Client: The target is the HicA toxin of a Bacteroidota toxin-antitoxin system: MSTRHLRNISISQFESFLELALCQFKKNEKGHCQYTRADLNRPIVFQNHIDPIPEFIVKNLLRLFPYSKDDYFDILEGTKIVNRKSLKVFELINKKVSD

The starting minibinder is: MDKEEYAQLTPAEKAEYLRLYERIFGQLDDDKFRLLQNAKFNPEEIESPGLSEARRRRLRRARREYERLERRFDRRLRRRLRRLRRQQ

A model of the two together, with the target as the first chain:
Amino acid sequence: MSTRHLRNISISQFESFLELALCQFKKNEKGHCQYTRADLNRPIVFQNHIDPIPEFIVKNLLRLFPYSKDDYFDILEGTKIVNRKSLKVFELINKKVSD
Amino acid sequence: MDKEEYAQLTPAEKAEYLRLYERIFGQLDDDKFRLLQNAKFNPEEIESPGLSEARRRRLRRARREYERLERRFDRRLRRRLRRLRRQQ
């Protein structure tokens, strides 16, 4: 597995992950973006002006999810798909590339 | 500091901003940092029906703690930026 690092994660890339992970934009208050997902116990909150997002912030935000660092990148690359099975149940599906 | 102010910082000033931000906020335990942020940016939770008084007090205290950290950050940032600009 190639090493994929959480350094230099742009706001745009992180928001792409949030969208693919089926998070919902909640609000922007005092320069802080908030997203939610029904199975997460706290909103995803980060400053919308610091780009790239500081590494310790990215790590903190990802710990809200039941996803590993590799899951984060696999979701962005489309090799894993987040599927909502019910109101609070989100499934992570491996996408088959070949036979 | 707002988005426009941050964008106008030089690369050296942005580096100082990020170092200070990590020094003040990055040392917090992850669960505590999330609690403080939530208390600050979701004040409607404090007014939620069914919330115990003890929990309301904890959330208000968490919000005040976050605001104290913000003020410390702002104060120290201004000093660092003035110092950096004088070294030109």
């Amino acid at each position: 597995m190639s090493t994929r690092h959480l350094r230099n994660i742009s706001i745009s890339q992180f928001e792409s992950f949030l969208e693919l992970a089926l998070c919902q934009f909640k609000k922007n208050e005092k320069g802080h973006c908030q997203y939610t997902r029904a199975d997460l116990n706290r909103p995803i909150v980060f400053q919308n002006h610091i780009d790239p997002i500081p590494e310790f912030i990215v790590k903190n935000l990802l710990r809200l999810f039941p996803y590993s660092k590799d899951d984060y990148f696999d979701i962005l690359e489309g090799t894993k798909i987040v599927n909502r099975k019910s109101l609070k149940v989100f499934e992570l599906i491996n996408k088959k590339v070949s036979d | 500091m707002d988005k426009e102010e941050y964008a106008q910082l030089t690369p050296a000033e942005k580096a100082e901003y990020l170092r200070l931000y990590e020094r003040i906020f990055g040392q917090l335990d992850d669960d505590k940092f999330r609690l403080l942020q939530n208390a600050k940016f979701n004040p409607e939770e404090i007014e939620s029906p069914g919330l115990s008084e003890a929990r309301r007090r904890r959330l208000r205290r968490a919000r005040r703690e976050y605001e104290r950290l913000e003020r410390r950050f702002d104060r120290r940032l201004r000093r660092r930026l003035r110092r950096l600009r004088r070294q030109q």

Consultant: All structures and effects discussed here come from computational prediction, so real binding may differ.

Client: The first step is Arg34→Tyr, in the binder's third helix. What happens?

Consultant: It comes out far ahead in the prediction and becomes the working design. The arginine touches target Arg42 and Leu64 and hydrogen-bonds to Asn60, whereas the tyrosine lies against Arg42, Pro43 and Val45. Binder Asp30 and Asp31 gain salt bridges to Arg42, though Asp30 loses one to target Arg63. A neutral ring probably suits this partly greasy, positively charged patch better than another cation.

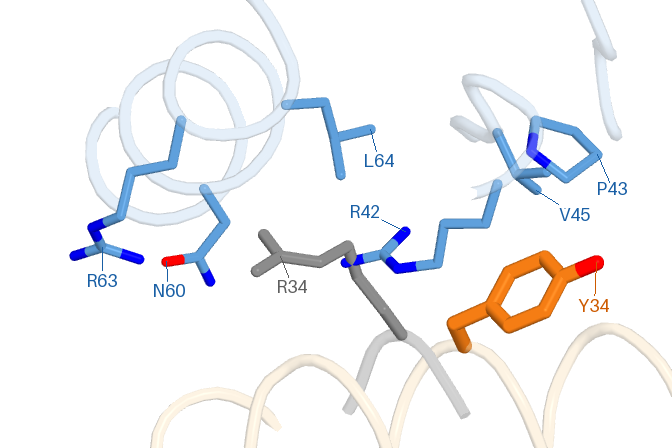
Arg34→Tyr near target Arg42, Pro43 and Val45, with the old side chain gray, the new one orange and target residues blue. These views use one predicted model apiece and draw its polar contacts as dashes; the text counts only contacts that most of the models share.

Client: What about Gln37→Val, a turn further along?

Consultant: It underperforms badly in silico. The glutamine rests against target His32; with valine, the binder has no reliable placement, so there are no new contacts to explain the loss.

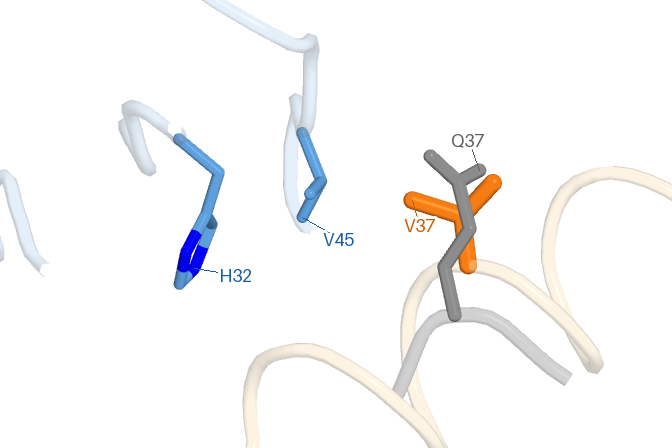
Gln37→Val beside target His32 and Val45.

Client: And Tyr21→Phe, in the second helix?

Consultant: That is predicted to be very damaging. The ring keeps target Ile50, Pro54 and Phe56 and adds Ile57, so local packing doesn't explain it. Further away, binder Gln37 loses target His32, and binder Phe41 loses target Glu29.

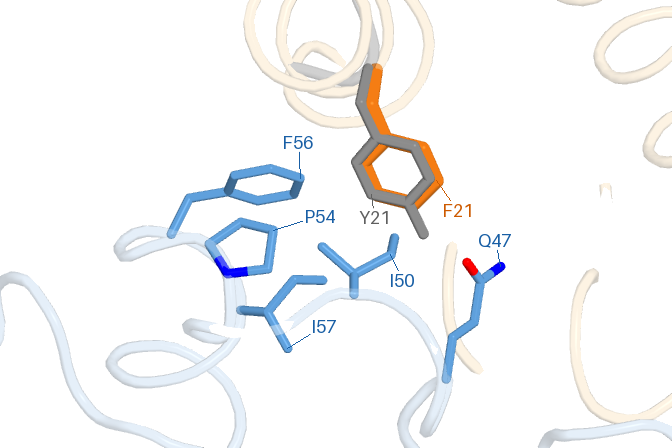
Tyr21→Phe among target Ile50, Pro54, Phe56 and Ile57.

Client: How does Phe41→Tyr fare, in the third helix?

Consultant: It comes out behind. The ring still meets target Glu29 and His32 and now reaches Lys30, while binder Gln37 leaves His32. The added hydroxyl finds no hydrogen-bond partner on the target, so it may bring polarity without compensation.

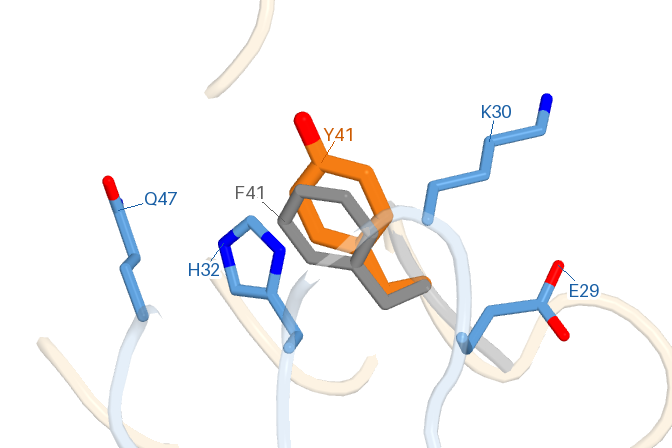
Phe41→Tyr near target Glu29, Lys30 and His32.

Client: Suppose we combine Tyr21→Phe/Tyr34→Asp/Gln37→Val.

Consultant: The combination underperforms in silico. The binder shifts, with Phe21 against target Gln47, Phe56 and Ile57, and Val37 against Arg42 and Val45. Asp34 forms salt bridges with target Arg42 and Arg63 but gives up the tyrosine's contacts with Pro43 and Val45. Interestingly, the setback is smaller than with either Phe21 or Val37 alone, so the effects don't simply add.

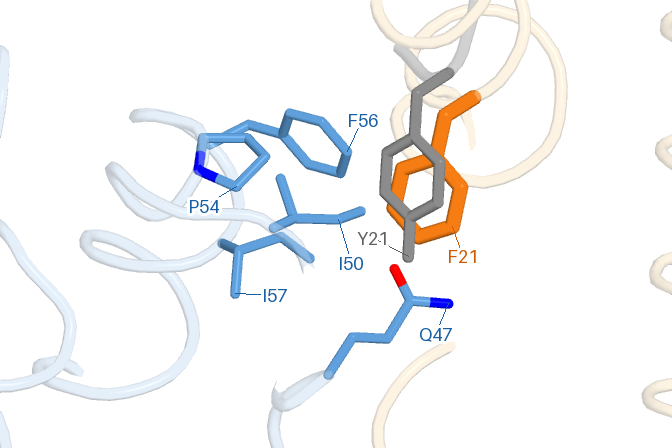
Tyr21→Phe with target Gln47, Ile50, Phe56 and Ile57.

Client: What does Lys3→Tyr do in the first helix?

Consultant: It is predicted to destabilize the complex severely. The lysine lies along target His49, and the tyrosine variant has no dependable binding arrangement. A rigid ring may fit poorly here, but no contacts are available to show that.

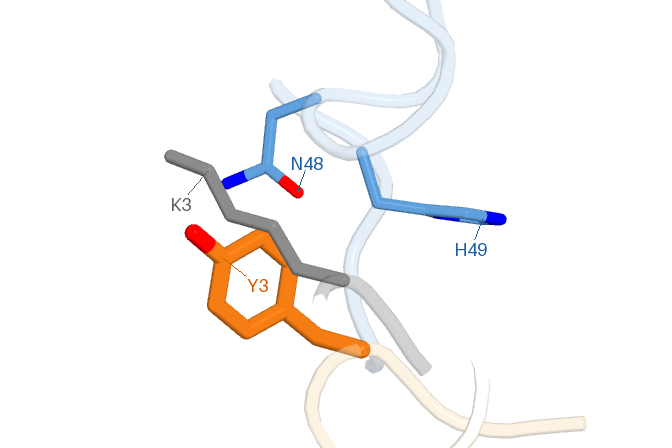
Lys3→Tyr beside target Asn48 and His49.

Client: And Glu44→Asn, in the fourth helix?

Consultant: This one falls behind in the prediction. The glutamate forms a salt bridge with target Lys27, while the shorter, neutral asparagine makes no lasting contact. Losing that charge pair is a plausible cause.

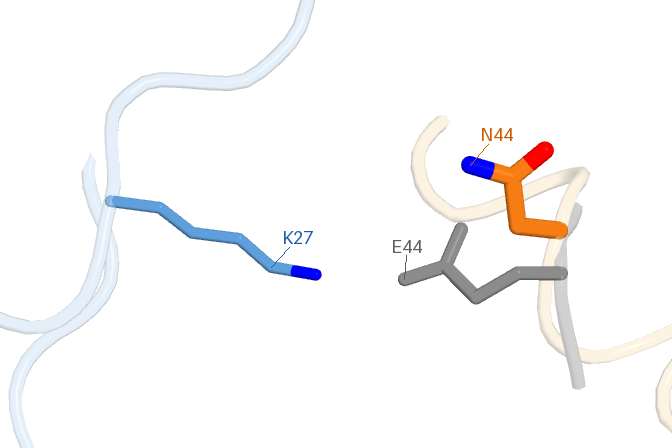
Glu44→Asn near target Lys27.

Client: How about Glu22→Arg/Asp30→Lys/Asp31→Ser?

Consultant: Together they are predicted to be highly damaging. Arg22 still touches target Phe56, but both aspartate salt bridges to target Arg42 disappear. Ser31 only grazes that arginine, and Lys30 sits near the like charge of target Arg63. Repulsion is a reasonable suspect, although no substitution is isolated.

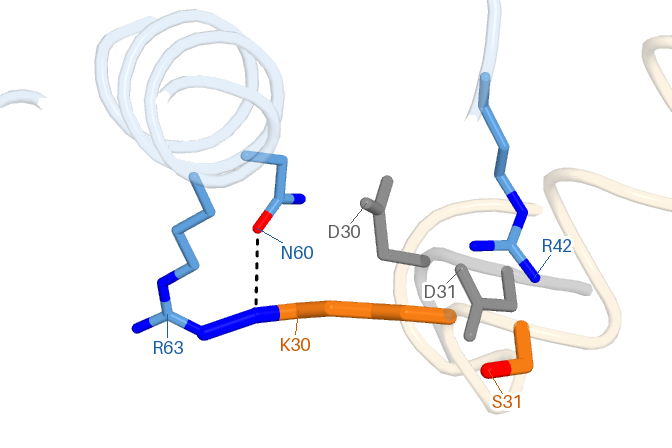
Asp30→Lys/Asp31→Ser facing target Arg42, Asn60 and Arg63.

Client: What follows from Phe25→Leu, in the second helix?

Consultant: The design drops far behind in the prediction. Both side chains merely brush target Phe56, and although binder Gln37 loses target His32, the contacts say little about why. The larger ring might support the binder's own helix packing.

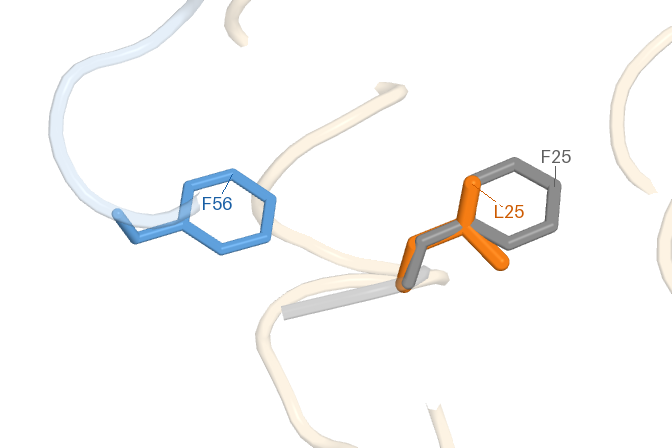
Phe25→Leu next to target Phe56.

Client: Take Leu18→Met/Glu22→Tyr/Asp30→Phe next.

Consultant: That set underperforms by a wide margin in silico. Met18 sits more closely against target Ile50 and Pro54, Tyr22 keeps Phe56, and Phe30 covers Asn60, Arg63 and Leu64. However, Asp30's salt bridge to target Arg42 goes, and binder Tyr34 leaves target Val45. The added hydrophobic contact apparently cannot offset what is lost.

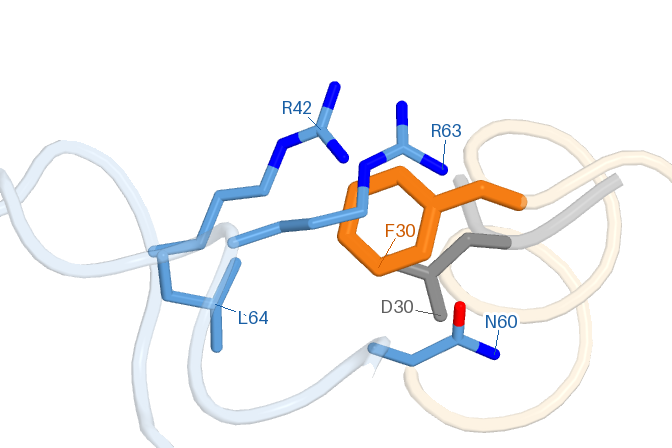
Asp30→Phe among target Arg42, Asn60, Arg63 and Leu64.

Client: And Phe33→Leu, in the third helix?

Consultant: It is predicted to destabilize the complex strongly. The phenylalanine presses against target Ile57, whereas leucine only skims Phe56, Ile57 and Asn60. Both are hydrophobic, so the ring's reach and shape probably matter.

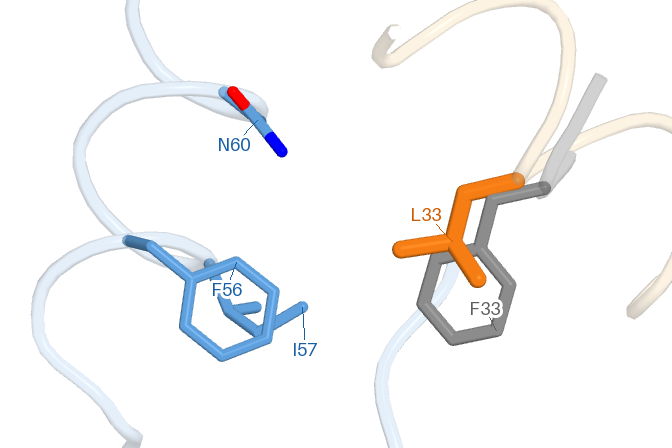
Phe33→Leu near target Phe56, Ile57 and Asn60.

Client: What about Tyr17→Lys/Tyr21→Phe/Gln37→Lys?

Consultant: These come out far behind. Lys17 retains hydrogen bonding to target His49, Phe21 adds target Gln47 and Ile57, and Lys37 trades His32 for hydrogen bonds to target Asn60 and the Val45 backbone. But the binder shifts, separating its Lys3 from target His49 and its Asp30 from target Arg42 and Asn60. Those losses may outweigh the gains.

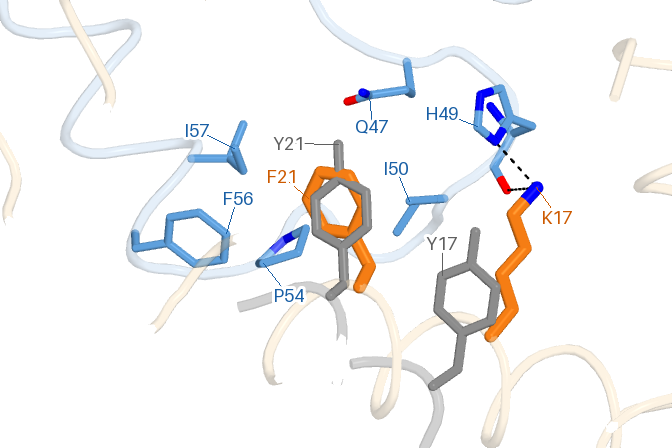
Tyr17→Lys/Tyr21→Phe near target His49, Ile50 and Phe56.

Client: How does Lys3→Glu do?

Consultant: The charge reversal is predicted to be very damaging. Glutamate touches target His49 as lysine does, although binder Tyr34 loses target Val45 and binder Gln37 loses His32. The local contacts leave this unexplained, but neither a ring nor an acid substitutes well for this lysine.

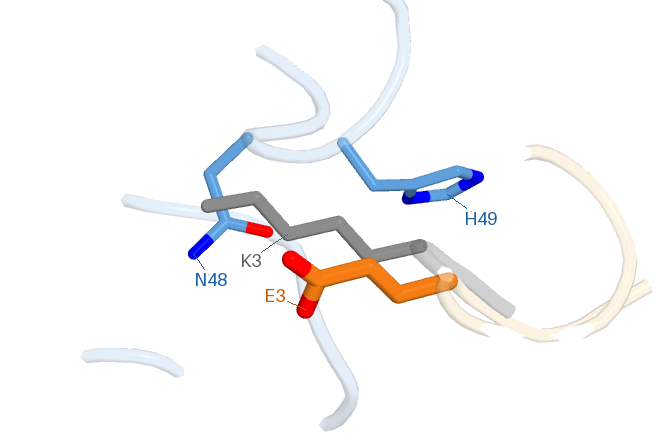
Lys3→Glu beside target Asn48 and His49.

Client: Now consider Asp2→Gly/Tyr17→Gly/Glu22→Tyr.

Consultant: It underperforms severely in silico, with no trustworthy placement on the target. In the working design, Asp2 grazes target His49, Tyr17 hydrogen-bonds to it and touches Ile50, and Glu22 meets Phe56. Glycine removes Tyr17's side chain and may loosen the helix, though the blame can't be divided.

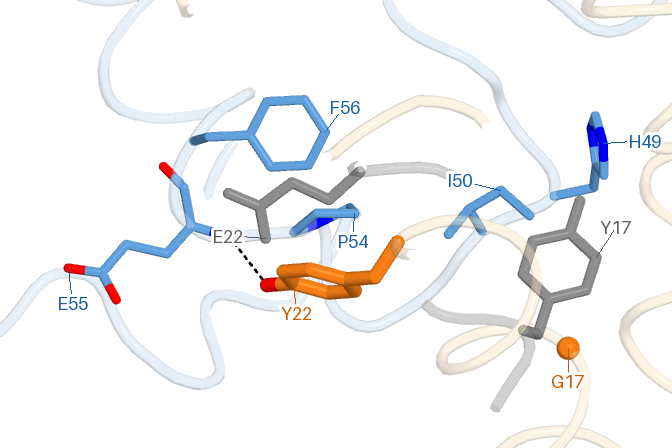
Tyr17→Gly/Glu22→Tyr near target His49, Ile50 and Phe56.

Client: And Tyr6→Met/Glu22→Ile/Phe41→Arg?

Consultant: The prediction puts it far behind, without settling on a bound arrangement. Binder Tyr6 normally covers target His49 and Ile50, Glu22 meets Phe56, and Phe41 meets Glu29 and His32. Removing aromatic rings from both ends of the interface may be too much at once.

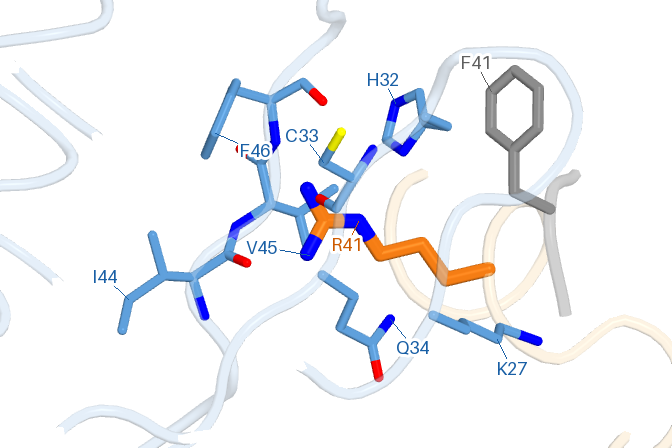
Phe41→Arg, with the variant overlaid on the earlier design's pose, near target Lys27, His32 and Cys33.

Client: What happens with Tyr21→Phe/Lys32→Glu/Gln37→Val?

Consultant: This trio is predicted to be advantageous and becomes the working design. Phe21 lets go of target Pro54, keeps Ile50 and Phe56, and adds Gln47 and Ile57. Val37 lies against target Val45 and Phe46 instead of His32. Binder Phe25 closes on target Phe56, while Asp30 moves its salt bridge from Arg42 to Arg63, and Glu44 loses its bridge to target Lys27. Binder position 32 has no lasting target contact either way. Phe21 and Val37 each fare badly alone, so they may fit as a pair, but Glu32 could contribute indirectly.

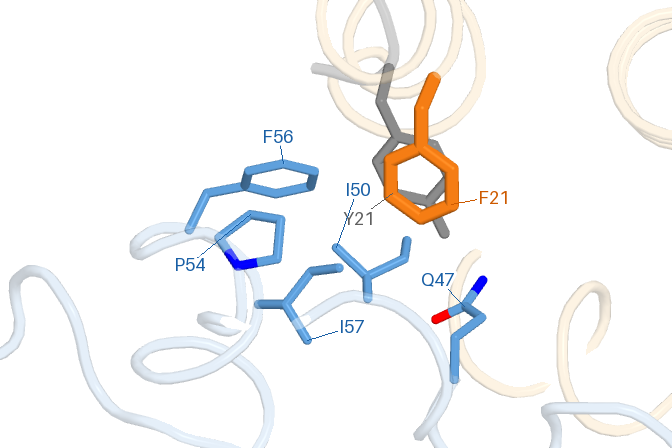
Tyr21→Phe among target Gln47, Ile50, Phe56 and Ile57.

Client: From there, what does Leu18→Val/Tyr34→Asp/Leu77→Ala do?

Consultant: It is predicted to destabilize the complex greatly. Position 18 only brushes target Ile50 and Pro54 before and after, and position 77, in the fifth helix, stays off the target. Asp34 keeps target Arg42 and pairs with Arg63 but abandons Pro43 and Val45, while binder Asp31 loses its salt bridge. The missing ring is a likely contributor.

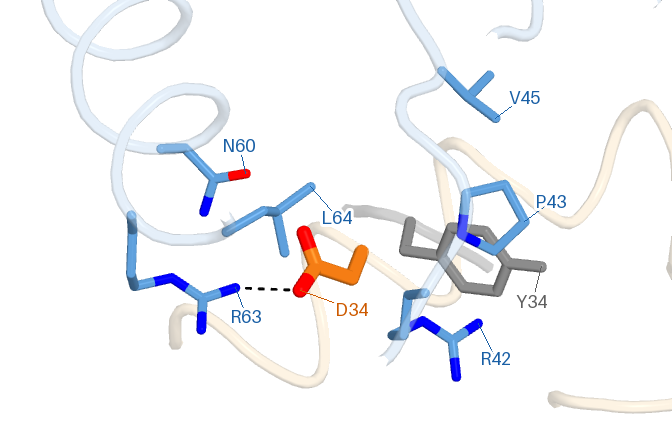
Tyr34→Asp near target Arg42, Pro43, Val45 and Arg63.

Client: And Leu18→Val/Asp31→Glu/Tyr34→Asp?

Consultant: That also ends up far behind in the prediction. Val18 remains marginal, Glu31 fails to keep the salt bridge to target Arg42 despite its charge, and Asp34 touches only that arginine. Binder Asp30 loses its hydrogen bonds to target Arg42 and Asn60. Every variant with Asp34 trails, although it never appears alone.

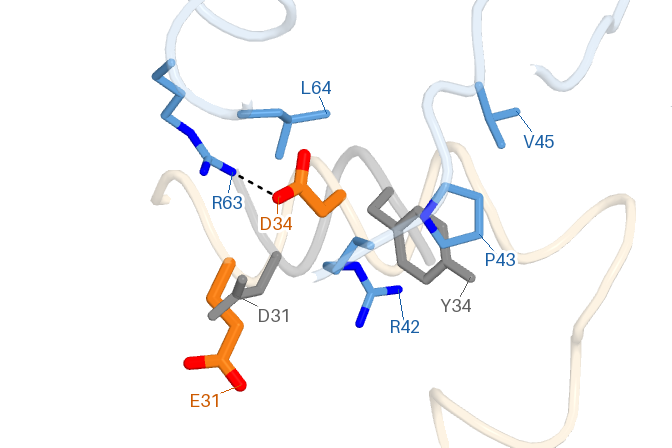
Asp31→Glu/Tyr34→Asp near target Arg42, Pro43 and Val45.

Client: What if we reverse a substitution, with Val37→Gln?

Consultant: The reversal underperforms in silico. Glutamine hydrogen-bonds to target Gln47 but gives up valine's contacts with Val45 and Phe46, and binder Tyr34 also leaves Val45. This isolates a benefit of valine alongside Phe21 and Glu32, the opposite of its effect alongside Tyr21 and Lys32.

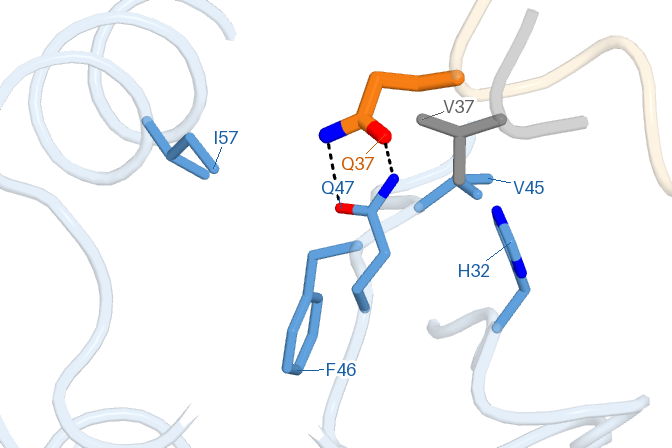
Val37→Gln near target Val45, Phe46 and Gln47.

Client: Which design is best overall?

Consultant: The one carrying Tyr21→Phe/Lys32→Glu/Arg34→Tyr/Gln37→Val, which comes out far ahead of the start, with a confidently predicted interface: MDKEEYAQLTPAEKAEYLRLFERIFGQLDDDEFYLLVNAKFNPEEIESPGLSEARRRRLRRARREYERLERRFDRRLRRRLRRLRRQQ

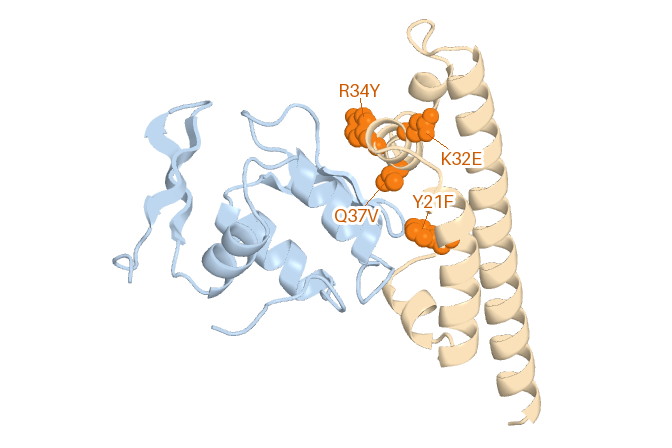
The final complex, with the target pale blue, the binder pale orange and side chains that differ from the start as orange spheres.

Client: So what does this target want from a binder?

Consultant: The predictions favor an aromatic and hydrophobic center. Binder Tyr34 covers target Arg42, Pro43 and Val45, and gives the clearest single gain. Phenylalanines at binder positions 25 and 33 meet target Phe56 and Ile57 respectively. Phe21 joins them, and compact Val37 fits against target Val45 and Phe46, but these two are favored only together, in the design with Glu32.

Around that center, the predictions favor binder Asp30 and Asp31 facing target Arg63 and Arg42. At one end, binder Lys3, Tyr6 and Tyr17 surround target His49, the tyrosines also touching Ile50. At the other, binder Phe41 lies against target Lys27, Glu29 and His32.

They disfavor shrinking Phe25 or Phe33 to leucine, adding a hydroxyl to Phe41, putting tyrosine or glutamate in place of Lys3, and neutralizing Glu44 where it pairs with target Lys27. Combinations that remove Tyr34 or Asp30 also fare poorly. Extra contacts alone are no guarantee, and a substitution needs judging together with its neighbors.